# Side-chain replacements in a nanobody against a PAAR domain protein

The target is a PAAR domain-containing protein from Pseudomonadota.

Target sequence: MSYGIAVVGLDAAGGSQLGGGQGWFSVDGQPAVLIGDAVAGHGLPPHSPSPSMVQGSSWLTLDGEPVCRAGHAASCGHGSSGRPWFTLPD

The site is a largely aromatic and aliphatic surface built from loops, and the binder is a nanobody.

Starting nanobody: DVQLVESGGGLVQPGGSLRLSCAASESISSLYLMAWYRQGPGEQRELVAVINSGGQAVYADSVKGRFTISRDNAKNMVYLLMSNLRPEDTAVYYCNRDERGPWGQGTQVTVSS

Backbone model:
Amino acid sequence: MSYGIAVVGLDAAGGSQLGGGQGWFSVDGQPAVLIGDAVAGHGLPPHSPSPSMVQGSSWLTLDGEPVCRAGHAASCGHGSSGRPWFTLPD
Amino acid sequence: DVQLVESGGGLVQPGGSLRLSCAASESISSLYLMAWYRQGPGEQRELVAVINSGGQAVYADSVKGRFTISRDNAKNMVYLLMSNLRPEDTAVYYCNRDERGPWGQGTQVTVSS
Repeated sequence: MSYGIAVVGLDAAGGSQLGGGQGWFSVDGQPAVLIGDAVAGHGLPPHSPSPSMVQGSSWLTLDGEPVCRAGHAASCGHGSSGRPWFTLPD
Repeated sequence: DVQLVESGGGLVQPGGSLRLSCAASESISSLYLMAWYRQGPGEQRELVAVINSGGQAVYADSVKGRFTISRDNAKNMVYLLMSNLRPEDTAVYYCNRDERGPWGQGTQVTVSS
């Protein structure tokens, strides 16, 4: 199984991916999302005020930080979307 | 452990081209991701390009449009074609699956007039 890399703004985990972990590696013109990156608040706690990504790839890191992909969870429990044209393994 | 041996580096002038090669000790067809990293003087090693088993590739912003990663699973080779080279591309280049290592000795690329 393979899943698309998650990027700032174009992807969401219930709320929009906000990024902030790095700004030098982009896909579709937006920075790739890392574990620990914020997700926009969306609804009642724990979906607000600001969930964060809590899962990341064991296969791809940027400066030692795992990259997130479709299906990786935020702290609120939502899974992220991802860019379908560049996929990472399970 | 997969052993990876980098080659093809050298001294080039700005605007020049090089093709780096990475020879793997075992079949890369089972390796979902292959990547090139580089480490400049006094810098941390950073990802330059990554290619997945489907042949899809993504690049660091600083090299987009100038570098091309490719893989030849039949030959167990990964390549990095570097074009329009700049002095800031000067680094030791490594191929690997991720940042975890182990790392080879790398191949030195020096871009200088």

The site's main stretches are target G23 to V27, S58 to L62 and W85 to P89. Numbering is sequential along each chain and follows no antibody scheme. All structures and outcomes here came from computational prediction, so real binding may differ.

Each trial made replacements in the nanobody and was compared with the working design, meaning the best one up to that point.

## Trial 1: Q to N at position 56

The model's output for Q to N at position 56 was impaired binding. In CDR2, Q56 had hydrogen bonded to the backbone of target W85 and lain against W85 and F86. Asparagine keeps the amide but is one carbon shorter, which may have cost it reach. The variant had no reliable placement on the target, so the starting design stayed.

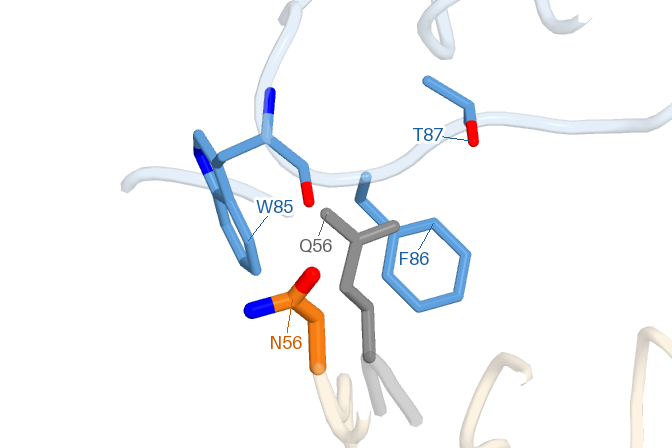
Q to N at position 56 beside target W85, F86 and T87, with the old side chain gray, the new one orange and target residues blue. In every panel, a dashed line is a polar contact in that particular model; the description keeps to bonds found in a majority of the models.

## Trial 2: Y to D at position 32

When it came to Y to D at position 32, predicted binding got worse. This CDR1 tyrosine had hydrogen bonded to both the side chain and backbone of target T87 while covering T87, L88 and P89. A small, charged aspartate would be a poor substitute on that mostly nonpolar patch. The model could not settle on a complex, and Y32 was kept.

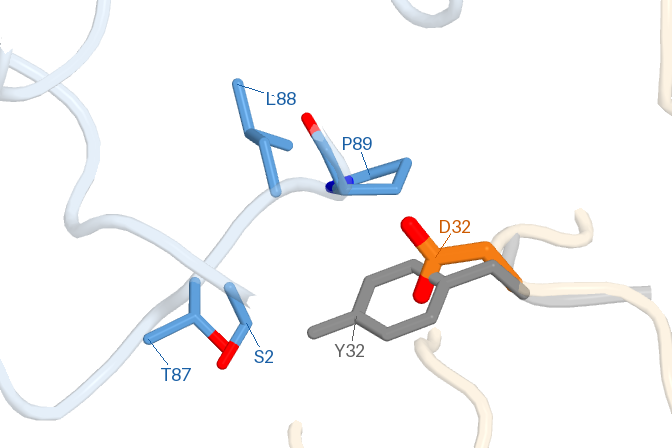
Y to D at position 32, laid onto the earlier pose, with target T87, L88 and P89.

## Trial 3: Y to N at position 32

The predicted affinity of the variant with Y to N at position 32 came out behind the working design. Its docking was uncertain, and it was dropped. Asparagine is neutral, so charge alone probably did not explain the previous result: both replacements removed the ring that spanned target T87 to P89.

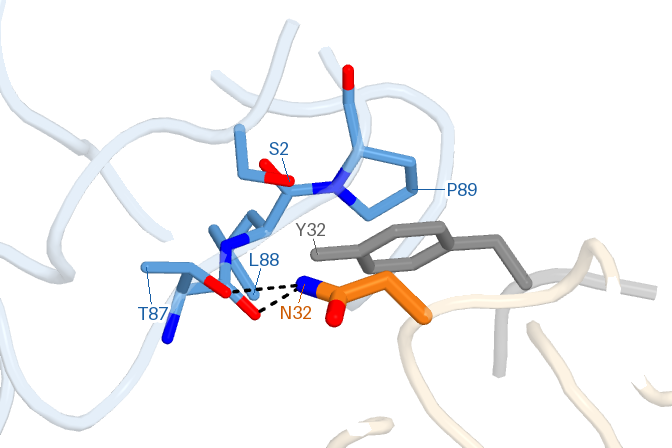
Y to N at position 32, near target T87, L88 and P89.

## Trial 4: L to I at position 33, V to W at position 50, N to Y at position 52

For predicted binding, L to I at position 33, V to W at position 50 and N to Y at position 52 were together highly detrimental. L33 had nestled against target W59, L88 and P89, while V50 had only grazed F25, L60 and F86. N52 had touched target F86 and hydrogen bonded to the T87 backbone. Two added aromatics could have crowded the interface, but no dependable structure emerged and no single replacement could be blamed. None was kept.

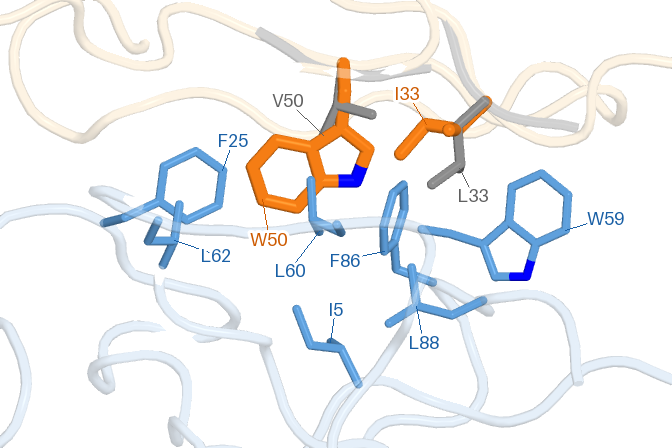
L to I at position 33 and V to W at position 50, laid onto the earlier pose, with target F25, W59, L60, F86 and L88.

## Trial 5: Q to V at position 56

With Q to V at position 56, computed binding deteriorated. Valine's side chain cannot make a hydrogen bond like the one Q56 offered the target W85 backbone, and it has less reach toward F86. The binding mode was left unresolved, and Q56 stayed.

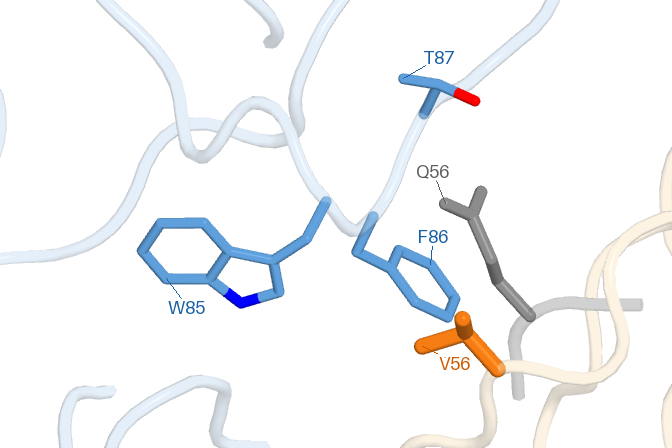
Q to V at position 56, next to target W85, F86 and T87.

## Trial 6: Y to S at position 32

For Y to S at position 32, the model returned weaker binding. Serine retains a hydroxyl, but holds it much closer to the main chain and has no ring to cover target L88 and P89. A hydroxyl alone appeared insufficient. The variant found no convincing position and was set aside.

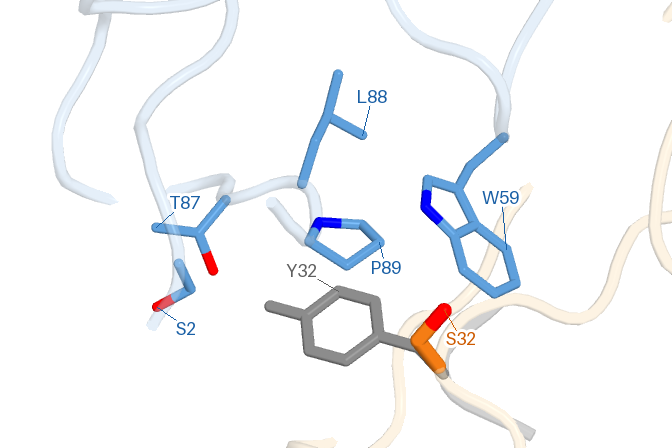
Y to S at position 32, laid onto the earlier pose, with target T87, L88 and P89.

## Trial 7: N to D at position 52

As for N to D at position 52, predicted binding got much worse. Aspartate is nearly the same shape as asparagine but lacks its hydrogen bond donor. If N52 had been donating to the backbone of target T87, the replacement would have broken that bond and put a charge beside F86. No trustworthy complex was available to check this, and N52 remained.

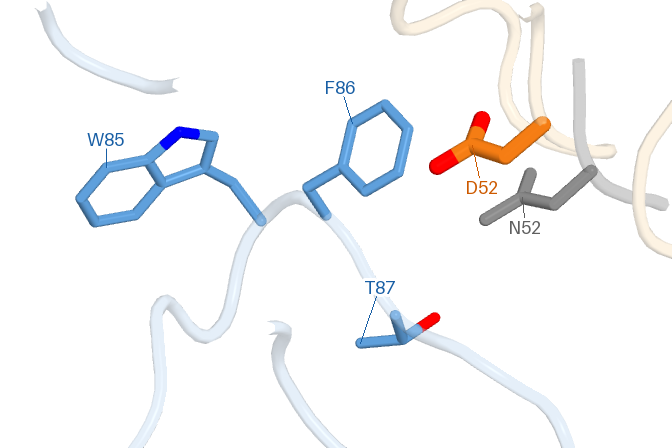
N to D at position 52, alongside target W85, F86 and T87.

## Trial 8: E to K at position 99

In predicted affinity, the variant with E to K at position 99 came out ahead. In CDR3, E99 had touched and hydrogen bonded to target T61, but it also sat near the negative charge of target D63. K99 made no consistent target contact, so relief of that repulsion may have outweighed the lost bond. This became the working design.

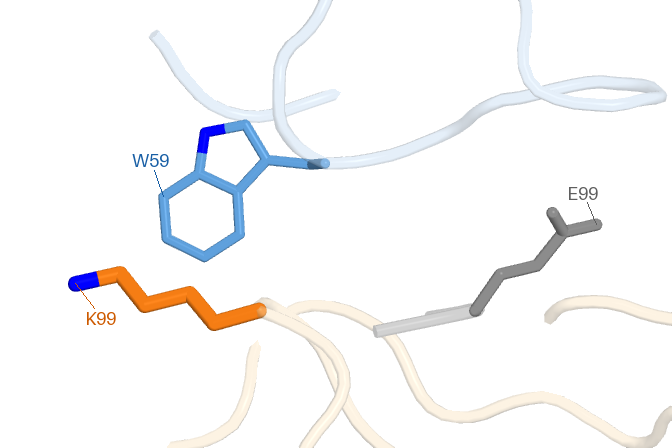
E to K at position 99 near target W59, with the old binder laid onto the new pose.

## Trial 9: Y to D at position 32, Q to R at position 56, A to T at position 57

The combination of Y to D at position 32, Q to R at position 56 and A to T at position 57 was very harmful to modelled binding. It removed the tyrosine's contacts with target S2 and T87 to P89, and altered both Q56 and the lightly touching A57 beside target W85 and F86. Aspartate at 32 had already fared poorly alone, but the shares could not be separated here. The variant lacked a credible pose and was discarded.

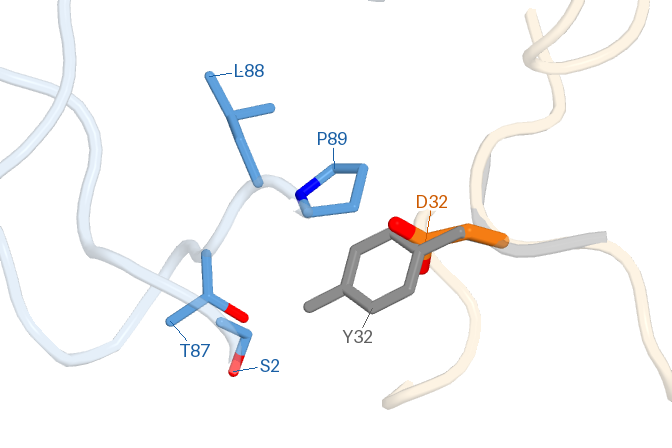
Y to D at position 32, laid onto the earlier pose, with target S2, T87, L88 and P89.

## Trial 10: L to W at position 33

Predicted binding fell sharply with L to W at position 33. Leucine had fitted against target W59 and L88. Tryptophan is also hydrophobic, but its rigid double ring was probably the wrong shape for that space. The model could not place the variant with confidence, so L33 stayed.

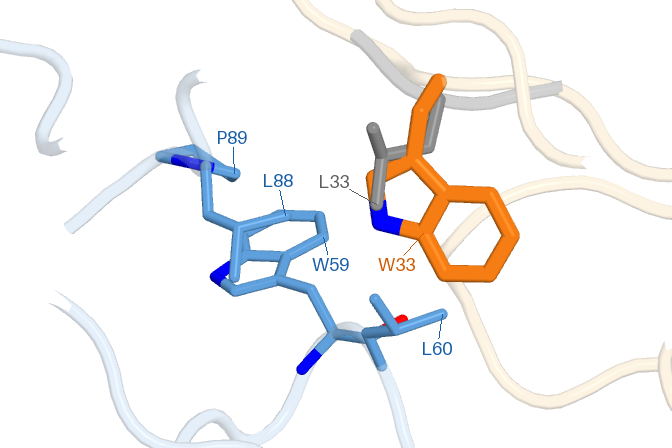
L to W at position 33, laid onto the earlier pose, with target W59, L60, L88 and P89.

## Trial 11: N to R at position 52

The model's verdict on N to R at position 52 was greatly impaired binding. Arginine can donate hydrogen bonds, but it is far longer than the asparagine that had sat against target F86 and the T87 backbone. With either charge faring badly, a compact neutral amide seemed the better fit. The complex was poorly defined, and the replacement was dropped.

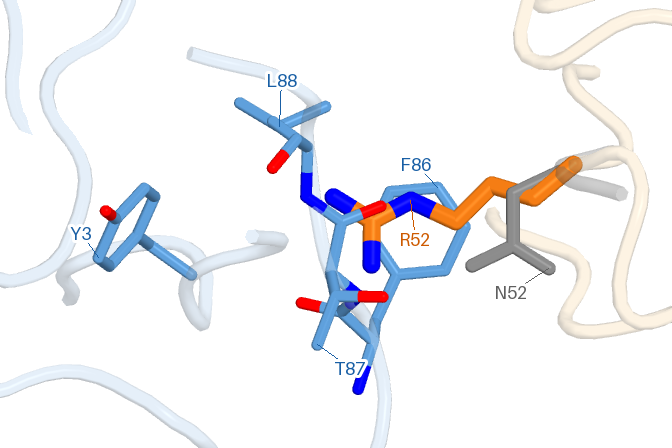
N to R at position 52, laid onto the earlier pose, with target F86, T87 and L88.

## Trial 12: K to D at position 99

When it came to K to D at position 99, predicted binding got much better. Where lysine had held no lasting contact, D99 touched and hydrogen bonded to target T61. Being shorter than glutamate, it may have managed this while keeping its charge clear of target D63. Elsewhere, binder N52 gained a hydrogen bond to the T87 side chain, and binder Y32 lost its bond to the T87 backbone. The variant became the working design.

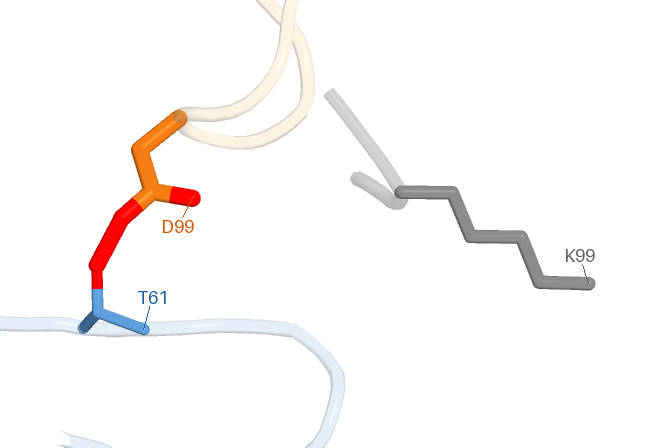
K to D at position 99 beside target T61, with the old binder laid onto the new pose.

## Trial 13: Q to N at position 56

Set against the working design, now carrying D99, the variant with Q to N at position 56 came out far behind in predicted affinity. N56 kept both the backbone hydrogen bond and the contact with target W85, but no longer reached F86. That lost aromatic contact may have contributed, although it seemed a small change for so large a drop. Q56 was retained.

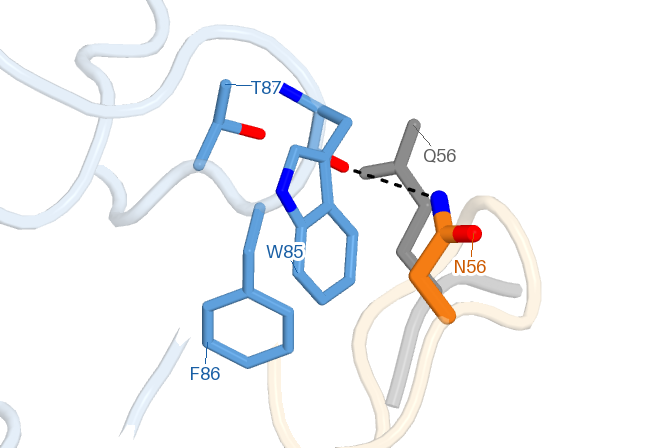
Q to N at position 56, shown with target W85, F86 and T87.

## Trial 14: L to P at position 33

For computed binding, L to P at position 33 was severely detrimental. Proline has less reach than the leucine that had met target W59, L88 and P89. It also restricts the backbone, which could have distorted CDR1 right next to binder Y32. No reliable arrangement was found, and leucine was kept.

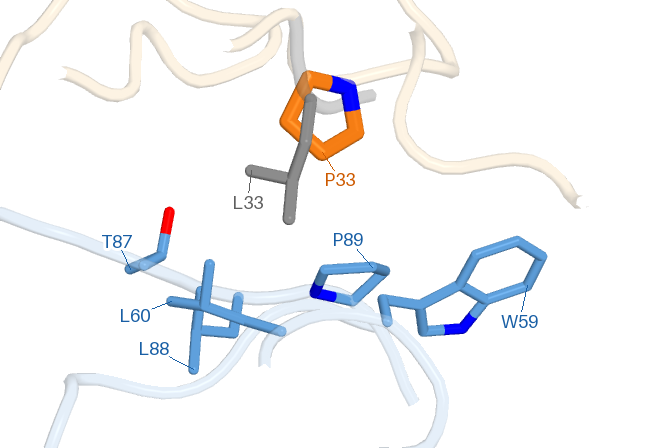
L to P at position 33, laid onto the earlier pose, with target W59, L88 and P89.

## Trial 15: Q to N at position 56, V to I at position 58, D to K at position 99

With Q to N at position 56, V to I at position 58 and D to K at position 99, predicted binding improved. N56 again held target W85 but not F86. I58 met the same target residues as valine had (F25, V27, W85 and F86), and its extra carbon may have filled that hydrophobic cluster better. K99 gave up aspartate's bond to target T61 and leaned against W59. Binder Y32 lost its contact with target S2, and binder N52 lost its bond to the T87 side chain.

N56 alone had done badly in this same background, so the other two replacements together more than offset it, though neither was isolated here. All three were carried forward.

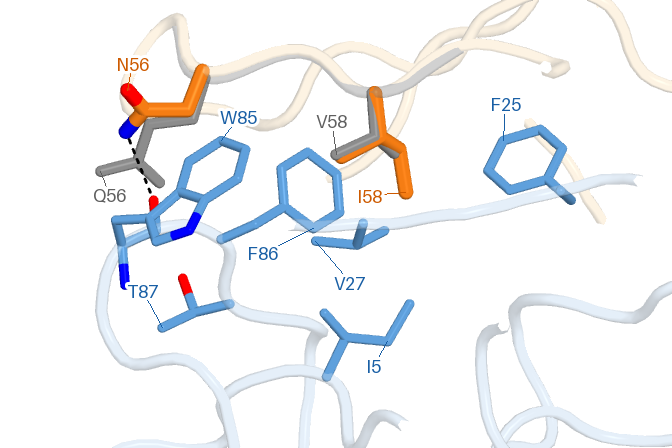
V to I at position 58 and Q to N at position 56, with target F25, V27, W85 and F86.

## Trial 16: I to F at position 58

For I to F at position 58, the model gave much weaker binding. Valine and isoleucine had both fitted among target F25, V27, W85 and F86, and a phenyl ring probably exceeded the room there. The variant's placement was uncertain, and I58 stayed.

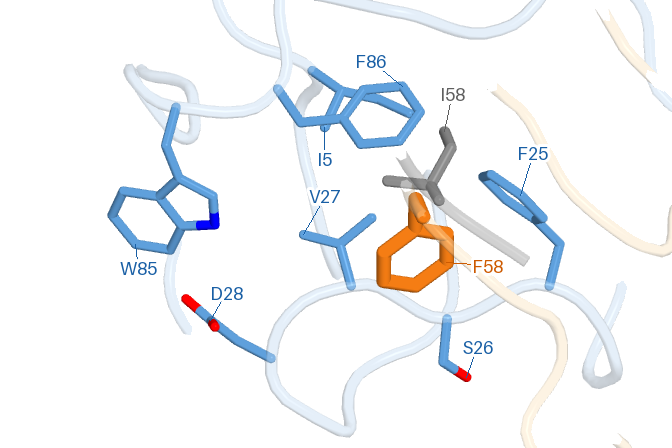
I to F at position 58, among target F25, V27, W85 and F86.

## Trial 17: A to T at position 57, D to E at position 98, K to R at position 99

As for A to T at position 57, D to E at position 98 and K to R at position 99, predicted binding got far worse. T57 brushed target W85 and F86 as alanine had, and E98 preserved aspartate's contact with target W59. R99 lost lysine's contact with W59 and only skimmed T61. These modest shifts did not clearly explain the size of the drop, and the set was rejected.

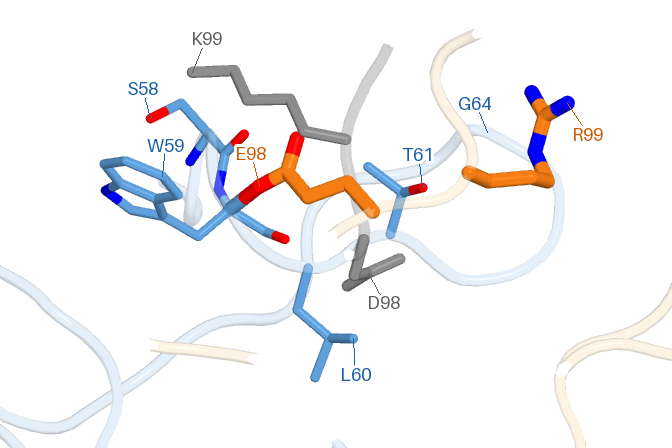
K to R at position 99 and D to E at position 98 near target W59 and T61, with the old binder laid onto the new pose.

## Trial 18: Y to I at position 32, L to F at position 33, V to T at position 50

The variant with Y to I at position 32, L to F at position 33 and V to T at position 50 trailed the working design badly in expected affinity. Isoleucine removed the hydroxyl available to target T87, phenylalanine added bulk where leucine had met W59, L88 and P89, and threonine put a polar group where valine had touched F86. Any of these could have mattered. The model gave no firm complex, and none was adopted.

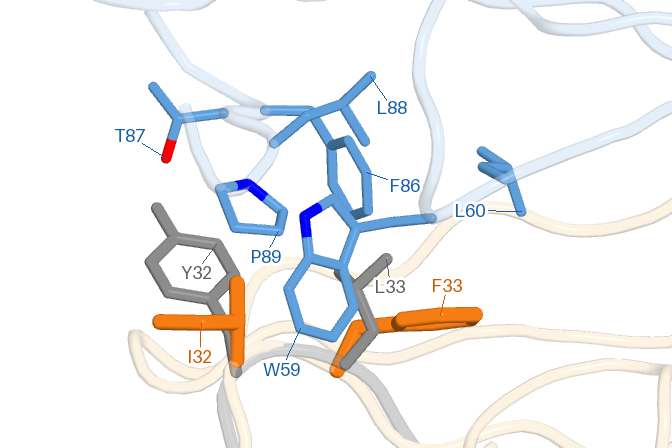
L to F at position 33 and Y to I at position 32, laid onto the earlier pose, with target W59, T87, L88 and P89.

## Trial 19: A to L at position 57

For predicted binding, A to L at position 57 was strongly detrimental. Alanine had made only glancing contact with target W85 and F86, so lost contacts hardly accounted for this. The larger side chain may have disturbed CDR2, but the pose was too uncertain to tell. A57 was kept.

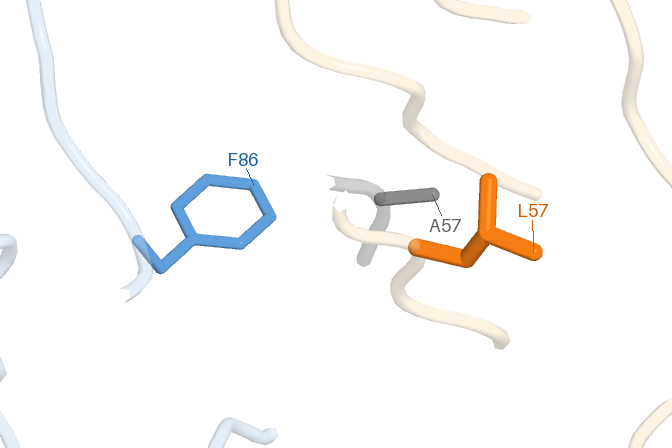
A to L at position 57, near target F86.

## The final design

The best design was the one from trial 15. It differed from the start by Q to N at position 56, V to I at position 58 and E to K at position 99. Its predicted binding was far better than the start's, with a confidently modelled interface.

Final nanobody: DVQLVESGGGLVQPGGSLRLSCAASESISSLYLMAWYRQGPGEQRELVAVINSGGNAIYADSVKGRFTISRDNAKNMVYLLMSNLRPEDTAVYYCNRDKRGPWGQGTQVTVSS

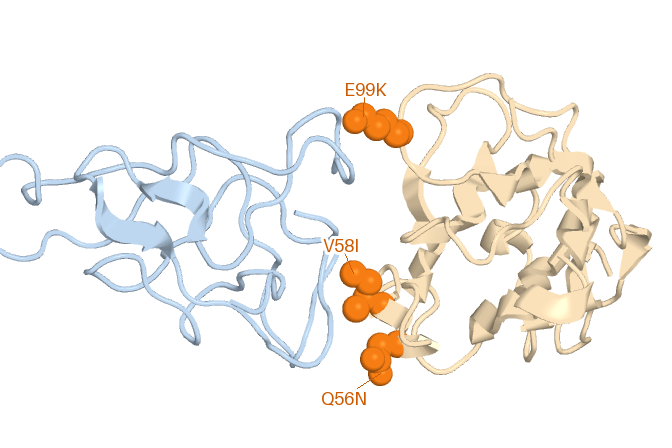
The whole final complex, with the target pale blue, the binder pale orange and the side chains that differ from the start as orange spheres.

## What this target wants from a binder

The predictions favored close-fitting side chains along target W85 to P89. That meant tyrosine at binder 32 to cover T87 to P89 and hydrogen bond to T87, leucine at 33 against W59 and L88, and a neutral asparagine at 52 for the T87 backbone. Position 56 suited an amide bonding to the W85 backbone, with asparagine favored only alongside I58 and K99. Position 58 suited valine or isoleucine in the cluster of target F25, V27, W85 and F86.

Binder framework residues also carried the modelled interface, though they were never varied. L47 met target F25 and L62, while A60, D61 and K64 held the W24 to S26 stretch through packing and hydrogen bonds. In CDR3, binder D98 lay against target W59. Position 99 accepted aspartate bonding to target T61, or lysine, and both did better than glutamate near target D63.

The predictions argued against small polar residues at binder 32, tryptophan or proline at 33, a charge at 52, valine at 56, leucine at 57 and phenylalanine at 58. Although the site is hydrophobic, they favored a matched shape over added bulk.